The starting design was an 81-residue minibinder that laid its third and fourth helices against a largely helical face of bacterial 50S ribosomal protein L29.

Target sequence: MKKYTQEELAGAIRAISSLASKCEKVRKKFAAGTSQHTLLKNRVRALRISLALLKNEKAKSCETGDS

Starting binder sequence: SPPEEIIEATVSVIESVLSGKKAEELKKRHRENAEKVIKKYDEEDAEAILGSQAFAIGVAAAEGSPDEVERPINELSEIAN

Predicted starting complex, target first:
């Protein structure tokens, strides 16, 4: 797994969080049952899982630092 | 503009994992579908749609399987049409 800086992780967290919120708004504009709604629903879920993993990685890197 | 910036970032990701004729085909396909999205949806919705596709393409590229970027590129056509 690649090692990322705190700044890189923070930027990724901001970008993924923003994208998930915007994607959820668009999802709600499509009718349930359409392929567009299902695709965006799955995208929002994937983005939120990724966001949680990024936050854990950032906290883990910060917690283990000695300085 | 945010949607156009997202298109160029996505094209760069495709170039990072593919080369030659296949890369040119997928970049062209993505640009054509992305332009349709920009014309069909307002700027905020286009940004969200294109951003979600850039995410999917980036994940596929990061997993080290270049052929897997083709699937999310083709999925954009479902939204564009």
């Amino acid at each position: 797994m690649k090692k990322y800086t705190q700044e890189e992780l923070a930027g990724a967290i901001r970008a993924i969080s923003s994208l998930a919120s915007k994607c959820e708004k668009v999802r709600k504009k499509f009718a349930a049952g359409t392929s567009q709604h299902t695709l965006l629903k799955n995208r929002v879920r994937a983005l939120r899982i990724s966001l949680a993993l990024l936050k854990n990685e950032k906290a883990k890197s910060c917690e283990t630092g000695d300085s | 503009s945010p949607p156009e910036e997202i298109i160029e970032a996505t094209v760069s990701v495709i170039e990072s994992v593919l080369s030659g004729k296949k890369a040119e085909e997928l970049k062209k396909r993505h640009r054509e579908n992305a332009e349709k999205v920009i014309k069909k949806y307002d700027e905020e919705d286009a940004e969200a749609i294109l951003g979600s596709q850039a995410f999917a393409i980036g994940v596929a590229a990061a997993e080290g399987s270049p052929d897997e970027v083709e699937r999310p590129i083709n999925e954009l056509s479902e939204i564009a049409n």

Nothing was measured experimentally; all structures and binding effects were computed predictions. The binder's helix 3 set acidic side chains against the target's Lys22, Lys25 and Lys29, and a phenylalanine against its Leu47 patch. Helix 4 covered target Leu39, both helices met target Arg43, and binder Tyr41 reached from a loop to target Phe30. Each set of binder mutations was made on the best design so far, the working design.

The first design combined p.Ala48Phe and p.Gln53Arg in helix 3. Ala48 had rested against target Lys22, and Gln53 had hydrogen-bonded to target Arg43. The predicted binding outlook was negative. No reliable pose emerged, but the ring may have been too bulky, or the two arginines may have repelled each other.

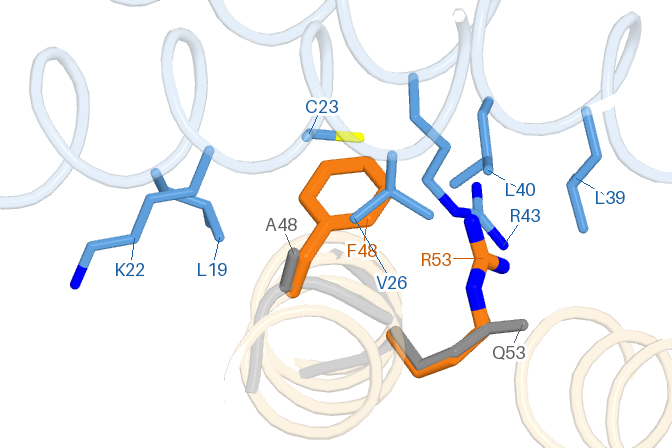
Mutations p.Ala48Phe and p.Gln53Arg overlaid on the earlier pose near target Lys22 and Arg43, with old side chains gray, new ones orange and target residues blue. Throughout, dashed lines are the polar contacts of just the one model drawn; the discussion ignores those that don't recur across predictions.

Next, p.Glu44Gln and p.Glu75Ala replaced glutamates that had formed salt bridges with target Lys25 and Arg43, respectively. This variant was predicted to associate less readily than the working design and could not be placed with confidence. Removing acids opposite a basic surface was a plausible cause.

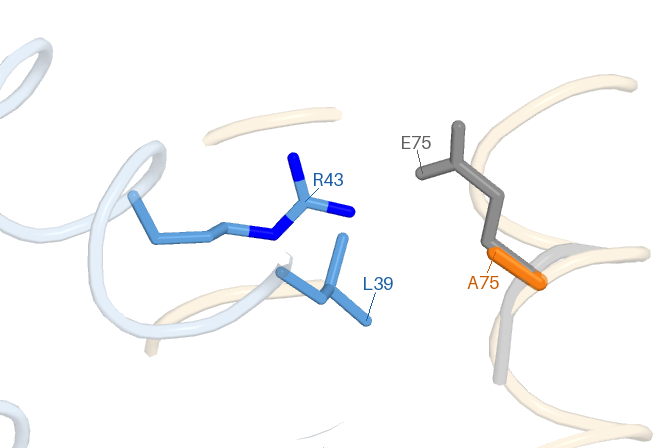
Mutation p.Glu75Ala overlaid on the earlier pose beside target Leu39 and Arg43.

The pair p.Tyr41Phe and p.Phe55Val changed the ring touching target Phe30 and the ring spanning target Ile16, Ala46, Leu47 and Ser50. Modelled binding came out about the same, so neither mutation was kept. Phe41 held its contact, while Val55 reached only Leu47. New hydrogen bonds from binder Ser52 and Glu78 to target Arg43 and Ser35 perhaps offset the reduced packing and a lost salt bridge to target Lys22.

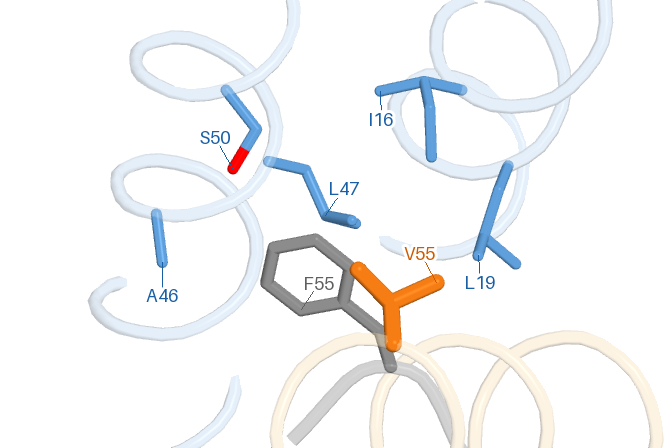
Mutation p.Phe55Val among target Ile16, Ala46, Leu47 and Ser50.

With p.Ser52Pro, p.Phe55Leu and p.Ile79Gln, the affected contacts were to the target's Arg43, Leu47 patch and Leu39, respectively. The computed outlook was unfavorable, and the pose was uncertain. Proline may have distorted helix 3, although a polar glutamine facing leucine was also suspect.

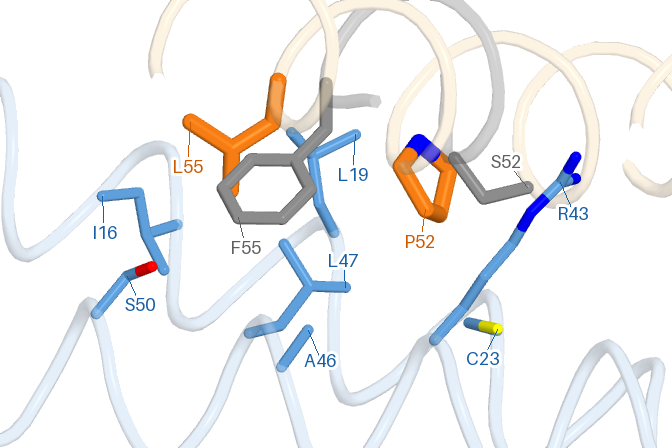
Mutations p.Phe55Leu and p.Ser52Pro near target Arg43 and Leu47.

Then came p.Asp45Asn and p.Ala48Glu. Asp45 had touched target Val26 and paired with Lys29, while Ala48 lay against target Lys22. The variant was expected to associate less readily, and no dependable pose was found. Neutralizing the aspartate or crowding the alanine site could each have been responsible.

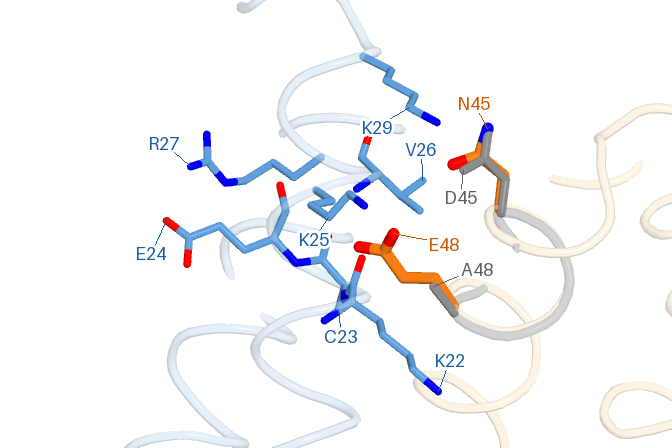
Mutations p.Ala48Glu and p.Asp45Asn overlaid on the earlier pose near target Lys22, Val26 and Lys29.

Another design carried p.Glu47Asp, p.Ala56Gly and p.Glu78Gln, at residues that had bridged to target Lys22, leaned on target Arg43 and grazed target Gln36. The upshot was weaker predicted binding, without a trustworthy placement. Aspartate's shorter reach and glycine's tendency to loosen helices were possible reasons.

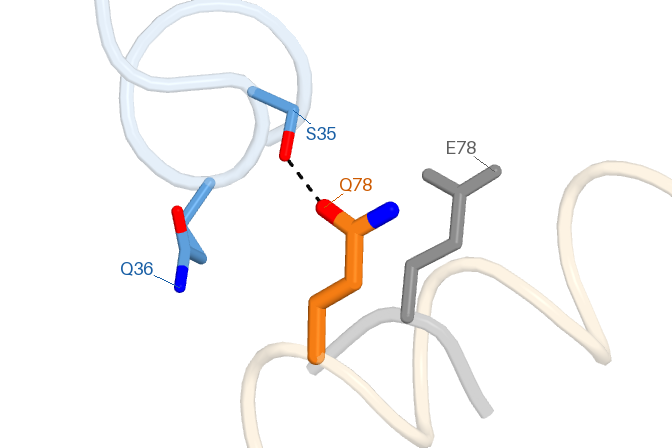
Mutation p.Glu78Gln beside target Ser35 and Gln36.

Mutations p.Gln53His and p.Phe55Ile changed a hydrogen-bond partner of target Arg43 and the ring over the target's Leu47 patch. The predicted outlook was strongly positive, and this became the working design. His53 now lay against target Leu39, Ile55 touched only Leu47, and binder Glu47 lost its salt bridge. Histidine packing may have helped, but the contacts did not explain so large a gain.

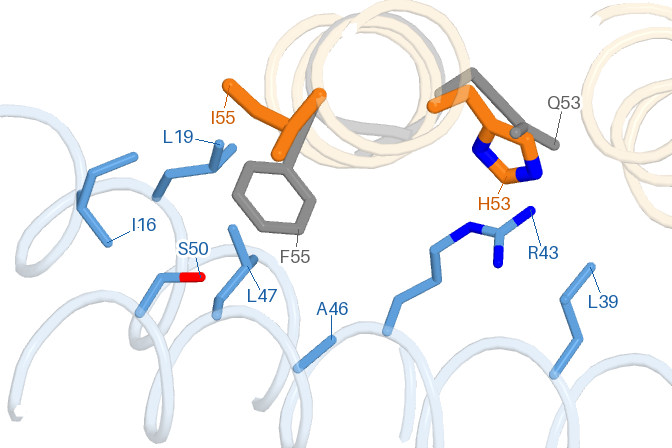
Mutations p.Phe55Ile and p.Gln53His near target Leu39, Arg43 and Leu47.

On that background, p.Ala56Ile and p.Glu78Ile altered an alanine against target Arg43 and a glutamate with a backbone hydrogen bond to target Gln36. The variant was predicted to associate far less readily. Its pose was unresolved, though a branched side chain might not have fitted at position 56.

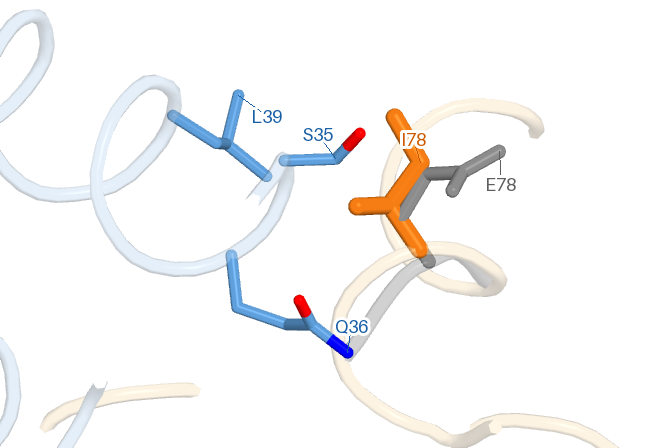
Mutation p.Glu78Ile with target Ser35, Gln36 and Leu39.

The next design combined p.Tyr41Ala, p.Glu44Asp and p.Ile79Val. Tyr41 had touched target Phe30, Glu44 had paired with target Lys25, and Ile79 had covered target Gln36, Leu39 and Leu40. In short, modelled binding was much worse, with no convincing pose. Shortening all three side chains probably withdrew too much contact.

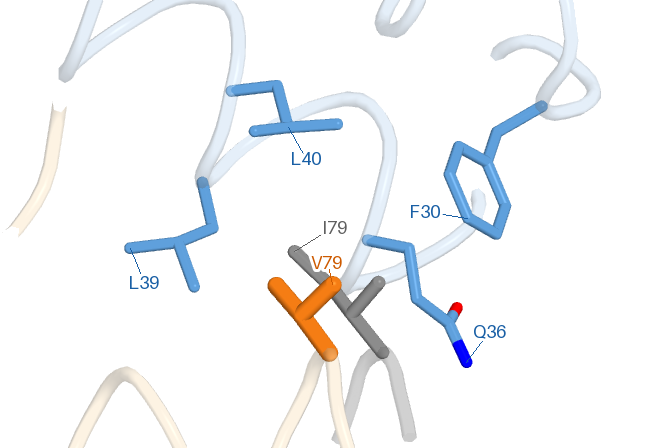
Mutation p.Ile79Val among target Phe30, Gln36, Leu39 and Leu40.

Mutations p.Glu44Asp, p.Ala56Met and p.Glu78Ile revisited the contacts with target Lys25, Arg43 and Gln36. The computed outlook was negative. Met56 touched target Arg43 and Ala46, and Ile78 met target Ser35, Gln36 and Leu39, but Asp44 had no lasting partner. The added packing apparently could not make up for the lost polar interactions.

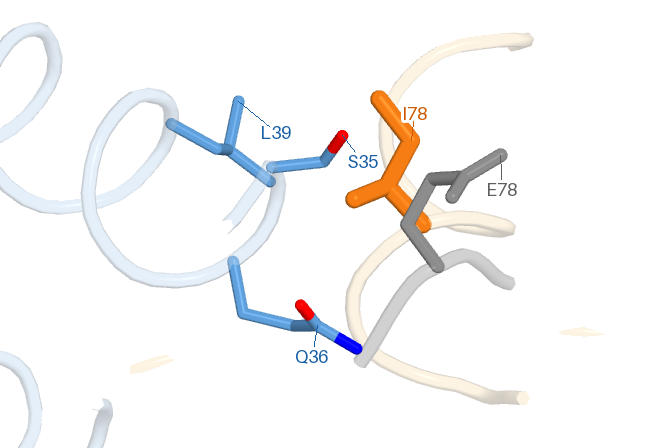
Mutation p.Glu78Ile beside target Ser35, Gln36 and Leu39.

Then p.Tyr41Phe, p.Glu47Arg and p.His53Phe replaced residues that had touched target Phe30, brushed target Leu19 and rested on target Leu39. This variant was expected to associate much less readily. Phe41 kept its contact, Arg47 found no stable partner, and Phe53 met target Arg43 in a shifted pose. Binder Glu75 lost its salt bridge to that arginine, which may have been costly.

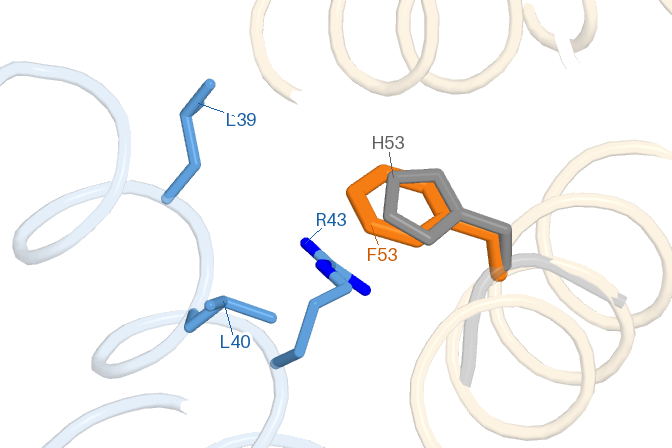
Mutation p.His53Phe near target Leu39, Leu40 and Arg43.

The pair p.Ala48Leu and p.Glu75Trp changed the alanine against target Lys22 and the glutamate that lay on target Leu39 and paired with Arg43. Predicted binding was far poorer, and the placement was unreliable. Added bulk and the missing charge were both plausible causes.

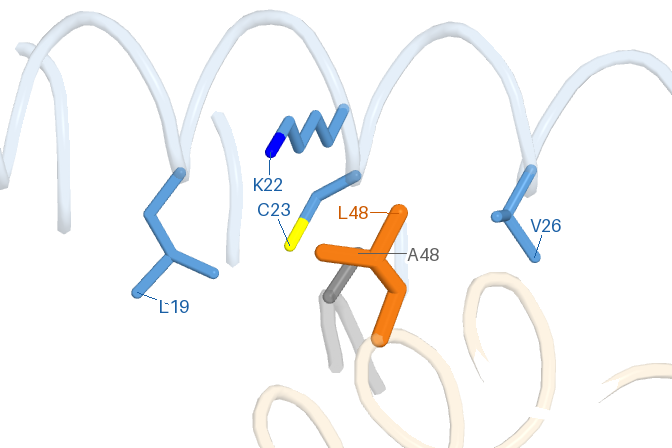
Mutation p.Ala48Leu among target Leu19, Lys22, Cys23 and Val26.

Next came p.Glu44Tyr, p.Glu68Gln and p.Ile79Phe. Glu44 had paired with target Lys25, Glu68 had no regular partner, and Ile79 had covered target Gln36, Leu39 and Leu40. The predicted outlook was positive, and all three entered the working design. Tyr44 lay along target Lys22, Lys25 and Val26, Phe79 added target Phe30 to the isoleucine's contacts, and Gln68 stayed unengaged. Binder Glu47 also regained its salt bridge. The rings probably covered more nonpolar surface, including the lysines' hydrocarbon stems, although no mutation was tested alone.

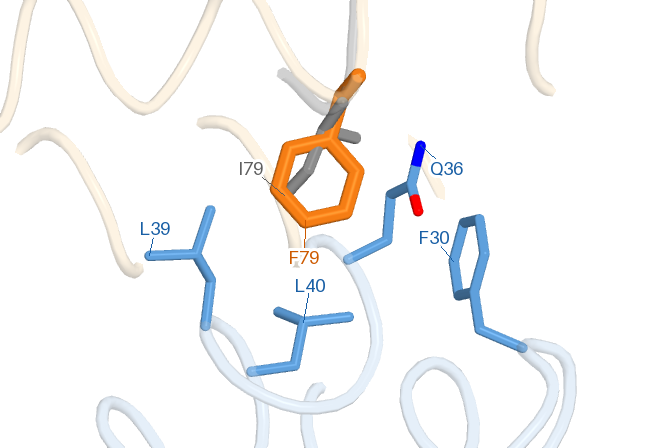
Mutation p.Ile79Phe among target Phe30, Gln36, Leu39 and Leu40.

Mutations p.Ser52Thr and p.Glu75Ser both changed neighbors of target Arg43, one packed against it and one paired with its charge. The variant was predicted to associate far less readily. It adopted a different pose, with Thr52 against target Met1 and Ser75 unengaged, suggesting that the contacts around Arg43 had helped orient the binder.

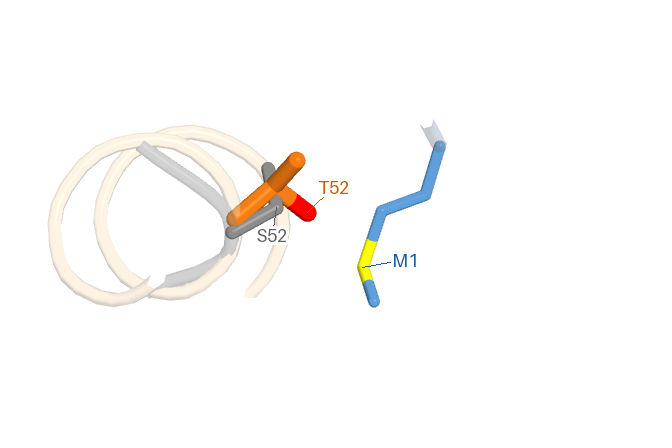
Mutation p.Ser52Thr near target Met1, with the previous binder overlaid on the new pose.

Another design joined p.Ile55Phe, where isoleucine had touched only target Leu47, with p.Glu63Ala, at a position without persistent target contact. The upshot was better modelled binding, and both were carried forward. Phe55 again spanned target Ile16, Ala46, Leu47 and Ser50, Ala63 stayed unengaged, and binder Tyr44 left target Lys25. Broader coverage was the likely benefit, though an indirect effect of Ala63 remained possible. This also hinted that the earlier gain owed more to His53 than to Ile55.

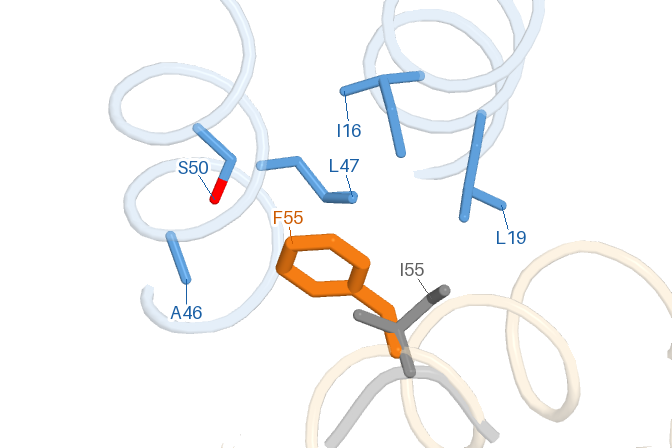
Mutation p.Ile55Phe among target Ile16, Ala46, Leu47 and Ser50.

With p.Ala56Thr and p.Glu75Arg, a packing neighbor and the salt-bridge partner of target Arg43 were replaced. The computed outlook was strongly negative. Thr56 only grazed Arg43, binder His53 stopped packing against it, and Arg75 kept just the contact with target Leu39. Charge repulsion probably unsettled this cluster, perhaps compounded by threonine's branching.

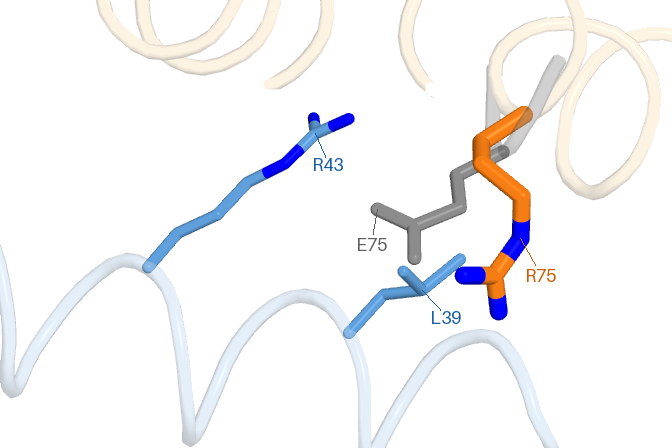
Mutation p.Glu75Arg beside target Leu39 and Arg43.

The set p.Asp45Glu, p.Phe55Asp and p.Pro72Gly altered residues that had paired with target Lys29, covered the target's Leu47 patch and skimmed target Arg43. The variant was expected to associate much less readily. Glu45 preserved the salt bridge and Gly72 the glancing contact, but Asp55 reached only Leu47. Placing a charge on a largely nonpolar patch seemed the likeliest penalty.

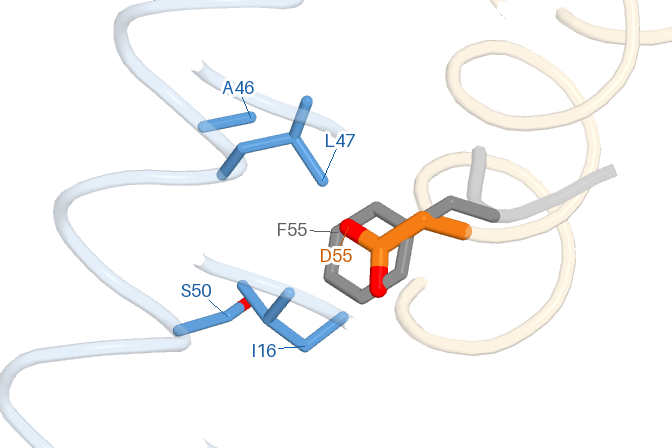
Mutation p.Phe55Asp with target Ile16, Ala46, Leu47 and Ser50.

Mutations p.Glu47Leu and p.Phe79Met replaced the acid paired with target Lys22 and the ring against target Phe30, Gln36, Leu39 and Leu40. Predicted binding came out far worse. Met79 kept those neighbors, but the binder's new Leu47 had no stable partner, and its Tyr44 and Ala48 left target Val26. Either the salt bridge or the rigid ring may have helped seat the helices.

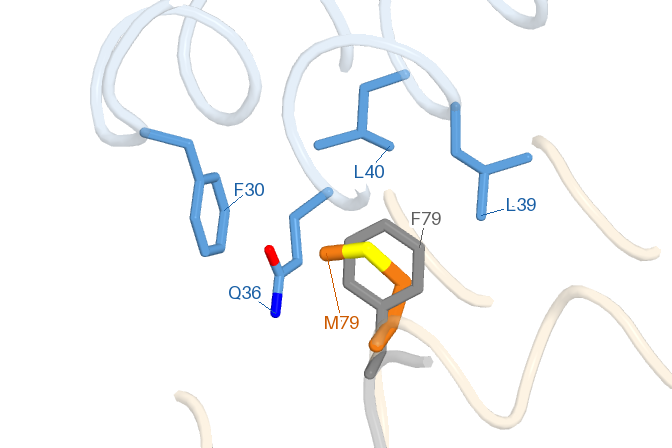
Mutation p.Phe79Met among target Phe30, Gln36, Leu39 and Leu40.

Then p.Tyr41Phe, p.Tyr44Ser and p.Phe55Leu changed the rings lying on target Phe30, on target Lys22 and Val26, and on the target's Leu47 patch. The predicted outlook was negative. Phe41 held its contact, but Ser44 was unengaged and Leu55 touched only Leu47, so reduced packing along helix 3 was the probable cause.

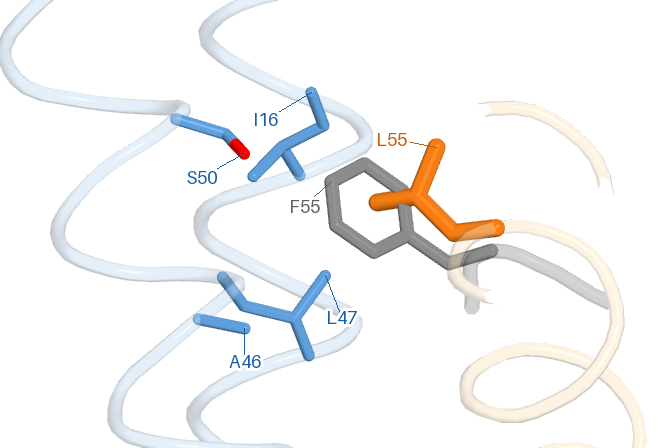
Mutation p.Phe55Leu beside target Ile16, Ala46, Leu47 and Ser50.

The best design overall was the one produced by p.Ile55Phe and p.Glu63Ala. It differed from the start by p.Glu44Tyr, p.Gln53His, p.Glu63Ala, p.Glu68Gln and p.Ile79Phe, and was predicted to bind far better, through a confidently modelled interface.

Final binder sequence: SPPEEIIEATVSVIESVLSGKKAEELKKRHRENAEKVIKKYDEYDAEAILGSHAFAIGVAAAAGSPDQVERPINELSEFAN

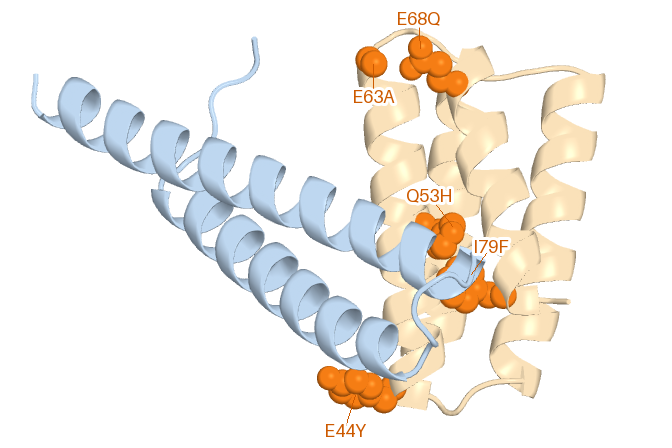
The whole final complex, with the target pale blue, the binder pale orange and side chains that differ from the start as orange spheres.

The predictions favored aromatic side chains over the target's nonpolar patches: binder Phe55 across target Ile16, Ala46 and Leu47, Phe79 against target Phe30, Leu39 and Leu40, Tyr44 along target Lys22 and Val26, and a ring at binder position 41 beside target Phe30. They also favored acids opposite the basic residues, with binder Asp45, Glu47 and Glu75 pairing with target Lys29, Lys22 and Arg43. Around that arginine, the preferred binder offered His53 for packing and a hydrogen bond, plus small residues at 52 and 56, while its Glu78 hydrogen-bonded to target Ser35 and Gln36.

The predictions disfavored designs that replaced binder Glu75, enlarged Ala48 or Ala56, put a charge at 55, or introduced proline or glycine into the contacting helices. Because mutations always came in groups, each of these preferences remained an inference.